# An antibody Fv against a bacterial DUF1080 domain-containing protein

The starting design is an antibody Fv that sits on the loops of a bacterial DUF1080 domain-containing protein. Structures and effects on binding are all computational calls, and none has been measured.

Target sequence: MELYSKSRIEGSFKGWTGRGTYELVNGQIWVQTNYKYKYSHSFQPLTQIWKNGSRFFLGVEGMKDKIEVRRTPTDYQSPHIN

Starting design: VH: QVQLVESGGGVVQPGRSLRLSCAASGFTFSSYFMHWVRQTPDRGLEWVAIILSNGAVTFYADSVKGRFTISRDNYKNTLYLQMNSLRAEDTAVYFCARLNFDDDYYEYIDYWGQGTLVTVSS VL: DIQMTQSPSTLSASVGDRVTITCRASQSIDDELAWYQQKPGKAPKLLIYKASTLYTGVPSRFSGSGSGTEFTLTISGLQPDDFVTYYCLQGYFNLTFGQGTKVEIK

In silico complex, binder last:
């Protein structure tokens, strides 16, 4: 893997959570593509995006694991609520 | 007592669609993440999909991605699996399963339904 | 894409024996491994999660160990009801079951 970019989470980070979407302070939005759930809480933790071929992985300060992500601009914020 | 009851299985032709339901009772359904898992005699157990408690986030196995949609109705305490573009290899017994967490947030599946059979054949 | 490989596929043993079933992960999954037992015609039943934590109500003859890529389920003093199929499950990244190990009476 090679380091692709560095940033911070915009606002509060709640771990690998039920939204599966990670907005960074650099304006990038990344969507979790594989299931992983682990609660955490921190404010604007440091982030790294790692690249391995065509695959991307998000690391966040305080989490020992990385998750696979893809960059959006998808309209995946559609709710499945009701 | 926790109960999970699947329904909606049957025999269908390849390329057709089928919708499975899982009726939940005996627990606060809206507080739990839910899985679909399928099983064949030859291939054993295979994870299909998960939906998180509020229904907004879902993940799929690569083998079903783009064809299957997991959803839930927390008012009806019901989990769904919409299966489109069915293939012979989708033939299996389909289980719904409840995900739980221990005090350290380690996860495990603690309850399974009895399963519903889906057969995809010409 | 974490692959889980169980060995052996089939194991012959007698009541009272001590047996060991192995799961190997294609990459490190830390301790995020569970073991399930399945009787014919029934849904799977949780035995162990977090590699070594015995689930509530499971007999103490079942134990699990391992971390990283190699994990074992040990059954000390096999009982008649233990001659069934066992699966490991990784929960590190998505979910992947092993192929299963059938424990048969010798």
């Amino acid at each position: 893997m090679e380091l692709y970019s560095k940033s911070r989470i915009e606002g509060s980070f709640k771990g690998w959570t039920g939204r599966g979407t990670y907005e960074l302070v650099n304006g990038q939005i990344w969507v979790q593509t594989n299931y992983k759930y682990k609660y955490s809480h921190s404010f604007q933790p440091l982030t790294q995006i790692w690249k391995n071929g065509s695959r991307f992985f998000l690391g966040v300060e305080g989490m020992k694991d990385k998750i696979e992500v893809r960059r959006t601009p998808t309209d995946y914020q559609s709710p499945h609520i009701n | 007592q926790v109960q999970l009851v699947e329904s909606g299985g049957g025999v269908v032709q390849p390329g057709r669609s089928l919708r499975l339901s899982c009726a939940a009772s005996g627990f606060t359904f809206s507080s739990y993440f839910m899985h679909w898992v399928r099983q064949t005699p030859d291939r054993g157990l295979e994870w299909v999909a998960i939906i998180l408690s509020n229904g907004a986030v879902t993940f799929y196995a690569d083998s079903v991605k783009g064809r299957f949609t997991i959803s839930r109705d927390n008012y009806k305490n019901t989990l769904y699996l919409q299966m489109n573009s069915l293939r012979a290899e989708d033939t299996a017994v389909y289980f719904c399963a409840r995900l739980n967490f221990d005090d350290d947030y380690y996860e495990y599946i603690d309850y399974w339904g009895q399963g519903t059979l889906v057969t995809v054949s010409s | 894409d974490i692959q889980m490989t169980q060995s052996p596929s089939t194991l012959s043993a007698s009541v009272g024996d001590r047996v060991t079933i192995t799961c190997r992960a294609s990459q490190s999954i830390d301790d995020e491994l569970a073991w399930y037992q399945q009787k014919p015609g029934k849904a799977p039943k949780l035995l162990i999660y977090k590699a070594s934590t015995l689930y509530t109500g499971v007999p103490s003859r079942f134990s699990g160990s391992g971390s990283g890529t190699e994990f074992t389920l040990t059954i000390s003093g096999l009982q008649p009801d233990d001659f069934v199929t066992y699966y490991c499950l990784q929960g590190y990244f998505n979910l992947t079951f092993g192929q299963g190990t059938k424990v048969e009476i010798k």

Residues are numbered sequentially along each chain, without an antibody numbering scheme.

Target Tyr35 is surrounded by heavy Ile50, Leu52, Phe59 and Glu107 and light Asn94 and Leu95. Heavy Phe33 and Phe101 rest against target Tyr37, while heavy Val57 covers target Gly18 and Arg19. Light Asp30 and Glu32 form salt bridges with target Lys64 and Lys36, respectively. Each design is built on the current lead, initially this Fv, and compared with it.

## CDR-H2 and its partner loops

The heavy Leu52→Tyr form of the binder is predicted to grip the target far more tightly. Leucine touches target Gly18 and Tyr35; tyrosine keeps both and also reaches Thr17 and Tyr37. Its broad ring probably fills the space between the two target loops better. Nearby, heavy Trp47 replaces light Leu95 against target Tyr35, and the backbone hydrogen bond to target Lys36 passes from light Tyr92 to Gly91. This design becomes the current lead.

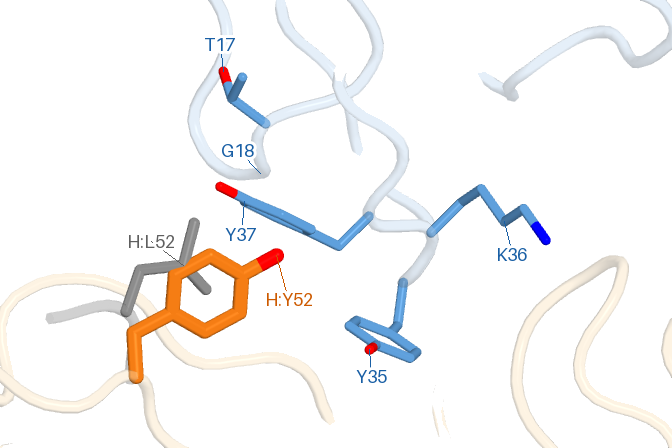
Heavy Leu52→Tyr beside target Thr17, Gly18, Tyr35 and Tyr37, with the old side chain gray, the new one orange and target residues blue. These views use one predicted model apiece and draw its polar contacts as dashes; the text goes by what most predictions agree on, which may be fewer bonds.

With heavy Phe59→Tyr, modelled binding is greatly diminished. In the lead, this CDR-H2 phenylalanine lies across target Gly18 and the stretch from Gln32 to Tyr35. The variant cannot be placed reliably, so its contacts are unknown. Tyrosine adds only a hydroxyl, which may be costly to bury here without a good partner.

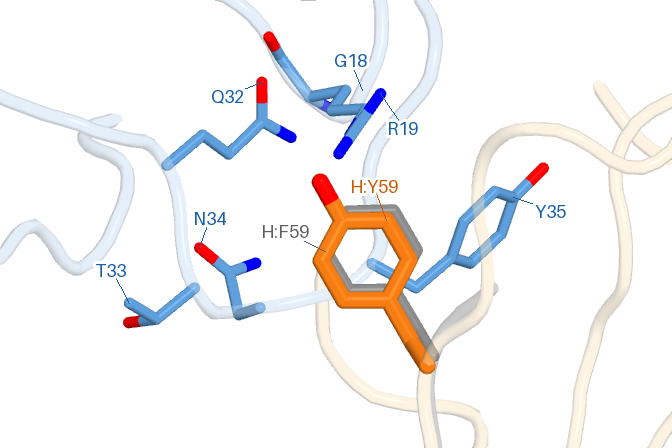
Heavy Phe59→Tyr, overlaid on the lead's pose near target Gly18 and Gln32 to Tyr35.

Calculations indicate that heavy Tyr52→Ser/Ala56→Leu/Tyr106→Leu with light Tyr92→Val strongly disfavors complex formation. No dependable pose emerges. Heavy Ala56 and Tyr106 only graze the target in the lead, whereas light Tyr92 hydrogen-bonds to the backbone of target Lys64 and leans on Asp65. Losing the ring at heavy 52 is a plausible cause, though the four substitutions cannot be separated.

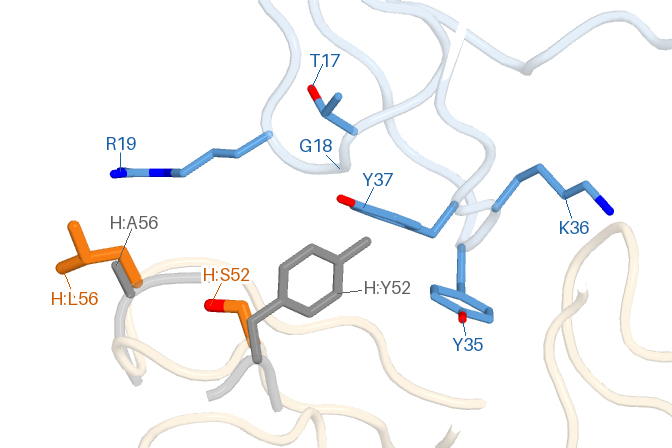
Heavy Tyr52→Ser/Ala56→Leu, overlaid on the lead's pose near target Gly18, Arg19, Tyr35 and Tyr37.

Carrying heavy Phe59→Lys and light Gly91→Ser/Tyr92→Arg/Phe93→Tyr, the binder is expected to bind far worse than the current lead. Its placement is uncertain. Lysine puts a charge where a flat ring packed, and arginine adds another near target Lys36 and Lys64. Either could hurt, as could altering light Phe93, which touches target Asn34, Phe57 and Glu68.

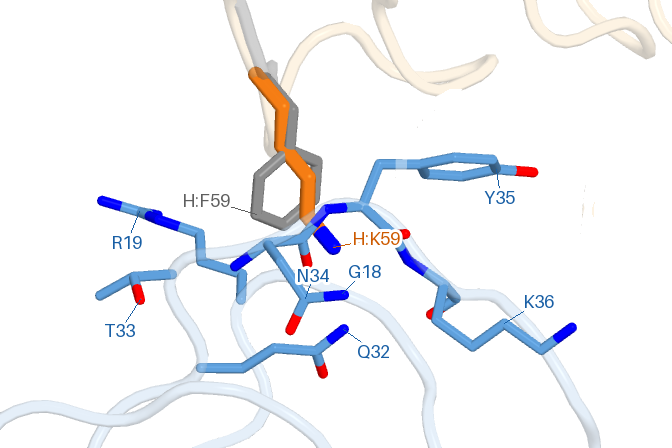
Heavy Phe59→Lys, overlaid on the lead's pose near target Arg19 and Gln32 to Lys36.

## Aromatic residues in CDR-H3 and CDR-L3

The heavy Tyr105→Asp variant is predicted to bind about as strongly as the lead. The tyrosine rests on target Tyr39, which the shorter aspartate only brushes, and light Leu95 regains contact with target Tyr35. The ring at this CDR-H3 position therefore seems dispensable. The lead is unchanged.

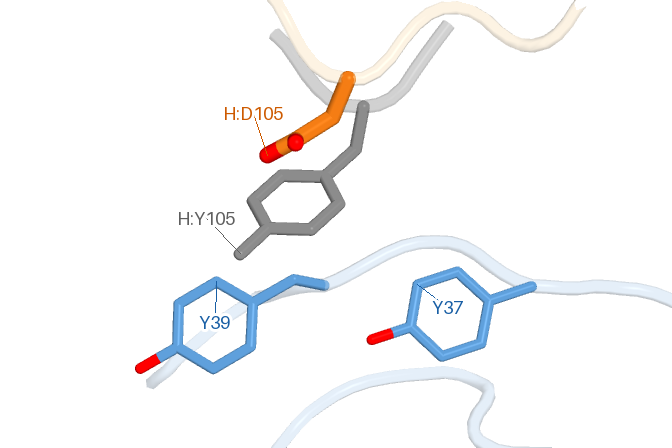
Heavy Tyr105→Asp beside target Tyr37 and Tyr39.

Variant heavy Tyr106→Trp is computed to be roughly affinity-preserving. Tyrosine just grazes target Lys38, and tryptophan finds no lasting contact, while heavy Val57 slips off target Gly18. A bigger ring apparently offers little where it has nothing to cover, and it is not adopted.

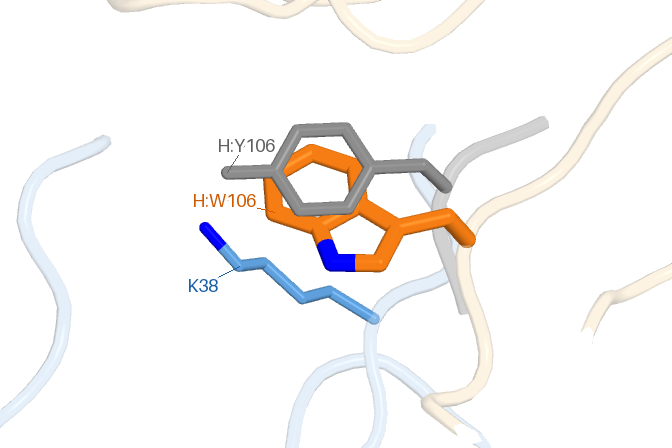
Heavy Tyr106→Trp beside target Lys38.

The light Tyr92→His form is modelled to grip the target about as tightly as the lead. Histidine still leans on target Asp65 but gives up the hydrogen bond to the Lys64 backbone, and heavy Val57 again leaves target Gly18. That bond appears to matter little. The lead keeps its tyrosine.

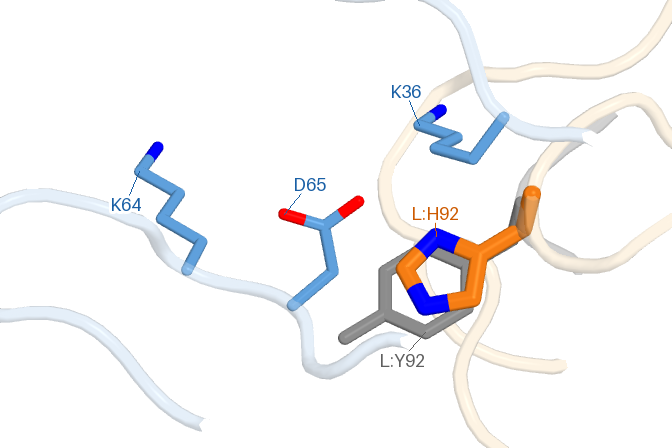
Light Tyr92→His beside target Lys36, Lys64 and Asp65.

With heavy Phe101→Val, predicted binding falls sharply. Phenylalanine lies against target Tyr37, and the valine design yields no trustworthy complex. A short, branched side chain probably cannot replace that contact between rings. Unlike the tyrosines at heavy 105, just along the loop, and light 92, this aromatic residue looks hard to spare.

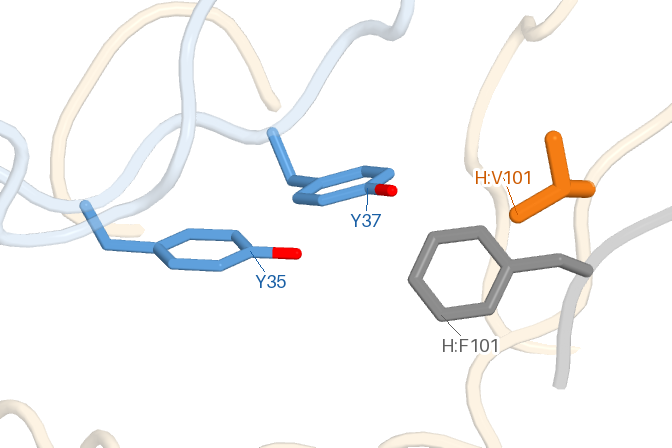
Heavy Phe101→Val beside target Tyr35 and Tyr37.

## Around target Tyr35 and Tyr39

Calculations indicate that heavy Phe59→Tyr/Tyr106→Trp with light Asp30→Gln/Asn94→Phe heavily disfavors the complex. The pose is unresolved. Tyr59 is already damaging alone and could account for this, whereas Trp106 alone is neutral. The design also removes the charge that pairs with target Lys64 and replaces light Asn94, which hydrogen-bonds to the backbone of target Tyr35.

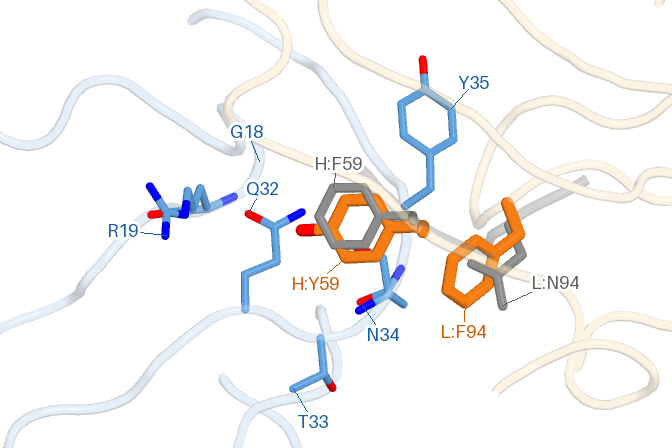
Heavy Phe59→Tyr and light Asn94→Phe, overlaid on the lead's pose near target Gln32 to Tyr35.

Carrying heavy Tyr105→Asn, the binder is expected to bind much like the current lead. Asparagine loses the contact with target Tyr39 and makes no other persistent one. Elsewhere, light Glu32 gains a salt bridge to target Lys38 and light Leu95 touches target Tyr35. Both small polar replacements are thus tolerated here, but neither alone displaces the lead.

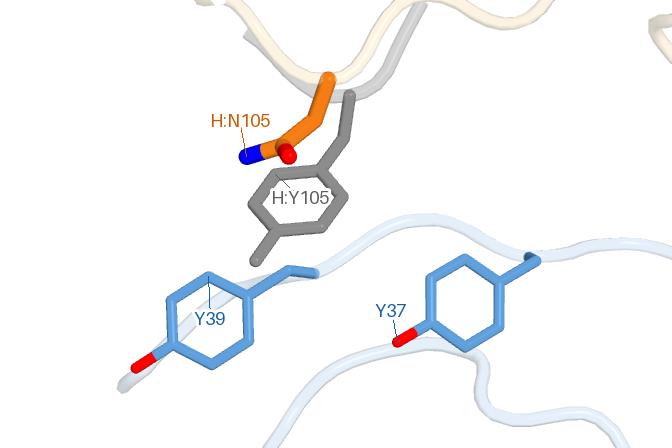
Heavy Tyr105→Asn beside target Tyr37 and Tyr39.

The variant with heavy Phe59→Ile and light Gly91→Lys/Tyr92→Gln/Phe93→Tyr is predicted to bind far less strongly. The model cannot settle on a pose. Isoleucine is hydrophobic but lacks phenylalanine's flat face, and lysine brings bulk and positive charge to a glycine whose backbone bonds to target Lys36. Both are suspects, and neither is tested alone.

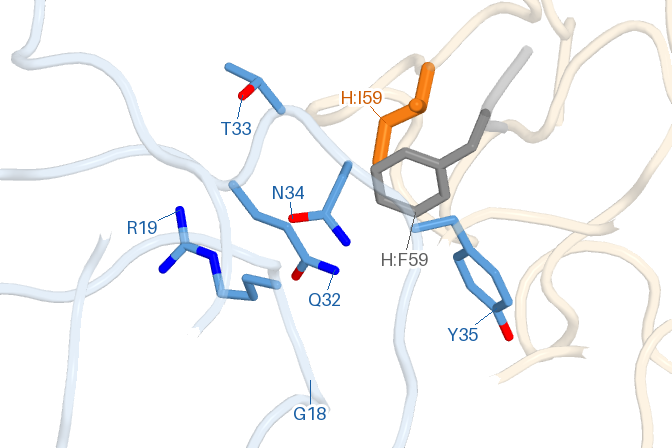
Heavy Phe59→Ile beside target Gly18 and Gln32 to Tyr35.

The design with heavy Leu99→Phe/Tyr105→Phe/Glu107→Leu and light Asn94→Val is computed to be strongly affinity-lowering. It has no credible placement. In the lead, heavy Glu107 and light Asn94 both hydrogen-bond to target Tyr35, which heavy Leu99 just brushes. Hydrophobic replacements cannot supply side-chain hydrogen bonds, so polar groups on the target may be left unpaired.

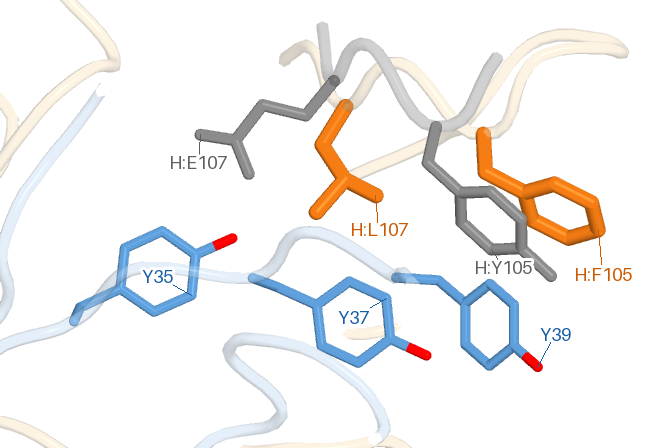
Heavy Tyr105→Phe/Glu107→Leu, overlaid on the lead's pose near target Tyr35, Tyr37 and Tyr39.

The form bearing heavy Leu99→Trp/Tyr105→Asp and light Asp30→Asn/Asn94→Asp is predicted to grip far less tightly. Again the pose is uncertain. Asp105 is harmless alone, which points toward the others. Tryptophan may crowd target Tyr35, Asn30 cannot form the salt bridge to target Lys64, and Asp94 loses a side-chain hydrogen-bond donor beside the target backbone.

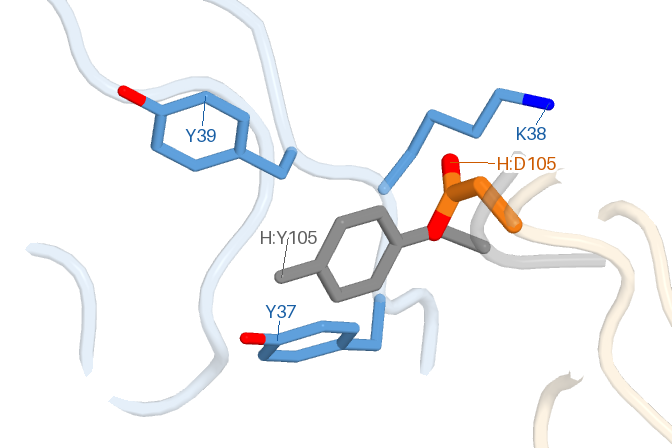
Heavy Tyr105→Asp, overlaid on the lead's pose near target Tyr37, Lys38 and Tyr39.

With heavy Ile50→Ser, modelled binding is much diminished. Serine still touches target Tyr35, and contacts even appear elsewhere: heavy His35 meets that tyrosine, light Glu32 pairs with target Lys38, and the light Tyr92 backbone bonds to target Lys36. These contacts do not explain the drop. Possibly a small polar residue encloses the target ring less well than isoleucine does.

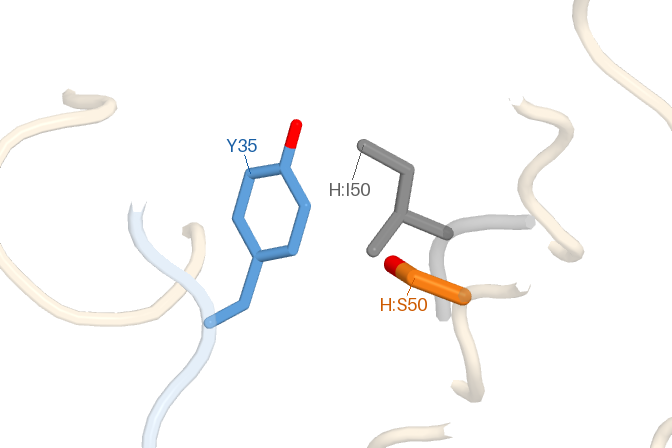
Heavy Ile50→Ser beside target Tyr35.

Calculations indicate that heavy Phe59→Ile/Leu99→His/Asp104→Asn/Tyr105→Phe greatly disfavors complex formation. No reliable structure results. Heavy Asp104 only skims target Lys38 in the lead, and position 105 tolerates other changes. Suspicion falls more on losing the Phe59 ring or putting a polar histidine beside target Tyr35, though neither is isolated.

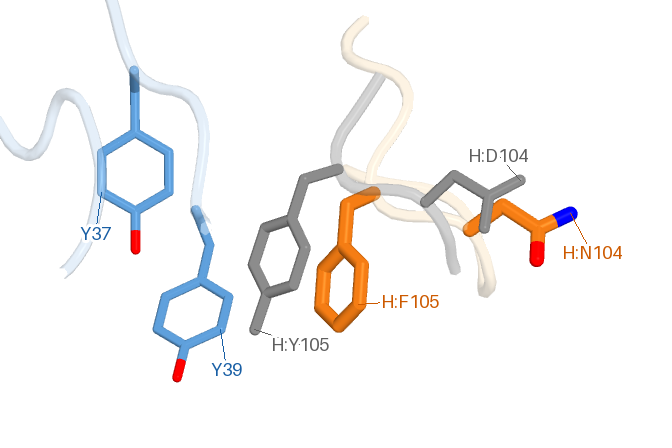
Heavy Asp104→Asn/Tyr105→Phe, overlaid on the lead's pose near target Tyr37 and Tyr39.

Carrying heavy Phe59→Tyr/Phe101→Leu/Tyr106→Asp and light Phe93→Met, the binder is expected to bind far worse than the lead. The pose shifts. Tyr59 still covers target Gln32 to Tyr35 but loses Gly18, Leu101 only grazes target Tyr37, and Asp106 and Met93 contribute little contact. Heavy Trp47, heavy Val57 and light Gly91 also lose contacts. The loosening fits the sensitivity of heavy 59 and 101 to single substitutions.

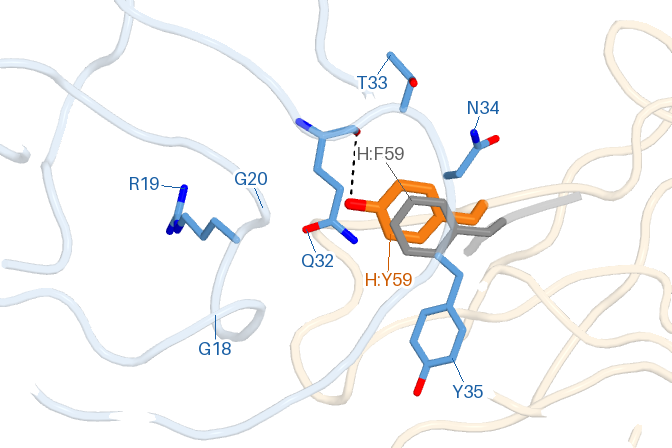
Heavy Phe59→Tyr beside target Gly18 and Gln32 to Tyr35.

## Near target Gly18 and Lys36

The variant with heavy Val57→Thr/Tyr105→Asp and light Tyr92→Asn/Phe93→Asn is predicted to bind far more strongly. Threonine, similar in shape to valine, stays against target Arg19 and adds a hydrogen bond to the Gly18 backbone. Light Asn92 trades its contacts with target Lys64 and Asp65 for backbone and side-chain hydrogen bonds to Lys36. Asn93 and Asp105 touch the target only lightly.

Target Lys36 loses its bonds to light Glu32 and Gly91, light Leu95 returns to target Tyr35, and light Asp30 now lies near the like-charged target Asp65. The new hydrogen bonds plausibly outweigh the costs, but no single substitution can take the credit. All four are carried into the new current lead.

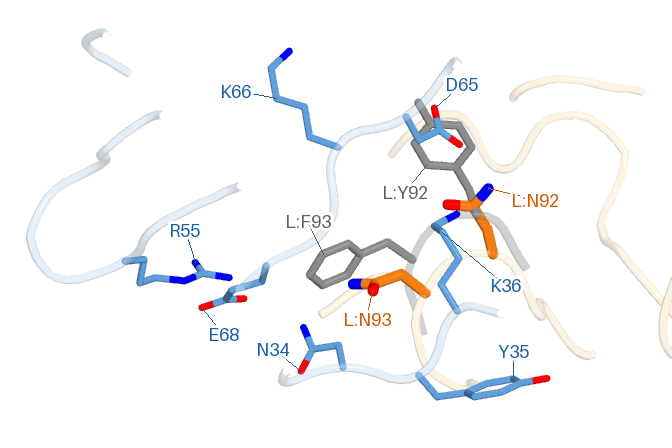
Light Tyr92→Asn/Phe93→Asn beside target Asn34, Tyr35, Lys36 and Asp65.

The design with heavy Tyr52→Phe/Thr58→Lys/Leu99→Ala and light Asn92→Tyr is computed to be affinity-lowering. Phe52 keeps target Tyr35 and Tyr37 but loses Gly18, and neither Lys58 nor Ala99 holds a contact. Light Tyr92 regains target Asp65 but retains only the backbone bond to Lys36. Heavy Thr57 leaves target Arg19, and light Asp30 loses both its salt bridge and its unfavorable neighbor. New contacts from heavy Asp105 to target Lys38 and Tyr39 apparently do not compensate, so the lead stands.

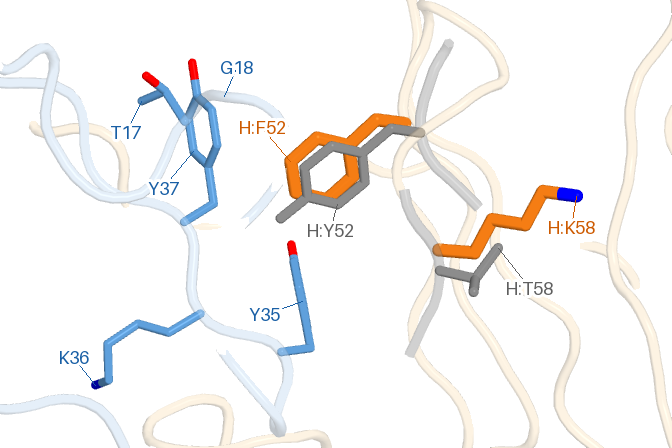
Heavy Tyr52→Phe/Thr58→Lys beside target Thr17, Gly18, Tyr35 and Tyr37.

## What the target wants from a binder

The best design carries heavy Leu52→Tyr/Val57→Thr/Tyr105→Asp and light Tyr92→Asn/Phe93→Asn. Its interface is modelled with confidence, and it is predicted to bind far better than the starting Fv.

Final design: VH: QVQLVESGGGVVQPGRSLRLSCAASGFTFSSYFMHWVRQTPDRGLEWVAIIYSNGATTFYADSVKGRFTISRDNYKNTLYLQMNSLRAEDTAVYFCARLNFDDDDYEYIDYWGQGTLVTVSS VL: DIQMTQSPSTLSASVGDRVTITCRASQSIDDELAWYQQKPGKAPKLLIYKASTLYTGVPSRFSGSGSGTEFTLTISGLQPDDFVTYYCLQGNNNLTFGQGTKVEIK

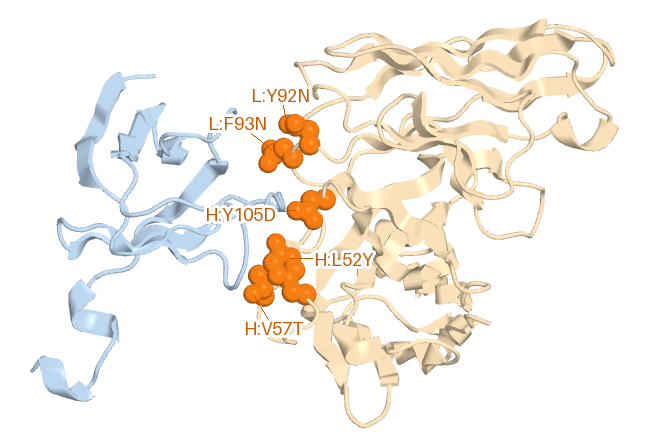
The final complex, with the target pale blue, the binder pale orange and side chains that differ from the start as orange spheres.

The predictions favor close, largely aromatic packing around target Tyr35 and Tyr37. The clearest preferences are tyrosine at heavy 52, which spans both residues, phenylalanine at heavy 59 and 101, and hydrophobic isoleucine at heavy 50. Heavy Phe33, heavy Trp47 and light Leu95 complete the enclosure.

Around that core, the predictions favor polar side chains with specific partners: heavy Thr57 for the target Gly18 backbone, light Asn92 for target Lys36, heavy Glu107 and light Asn94 for target Tyr35, and light Asp30 for target Lys64. This evidence is less direct, because it comes from combined substitutions.

Heavy 105 accepts small polar residues, and a larger ring at heavy 106 adds nothing. The predictions argue against shrinking heavy 50 or 101, against replacing heavy Phe59 even with tyrosine and, more tentatively, against stripping away the hydrogen-bond partners of target Tyr35.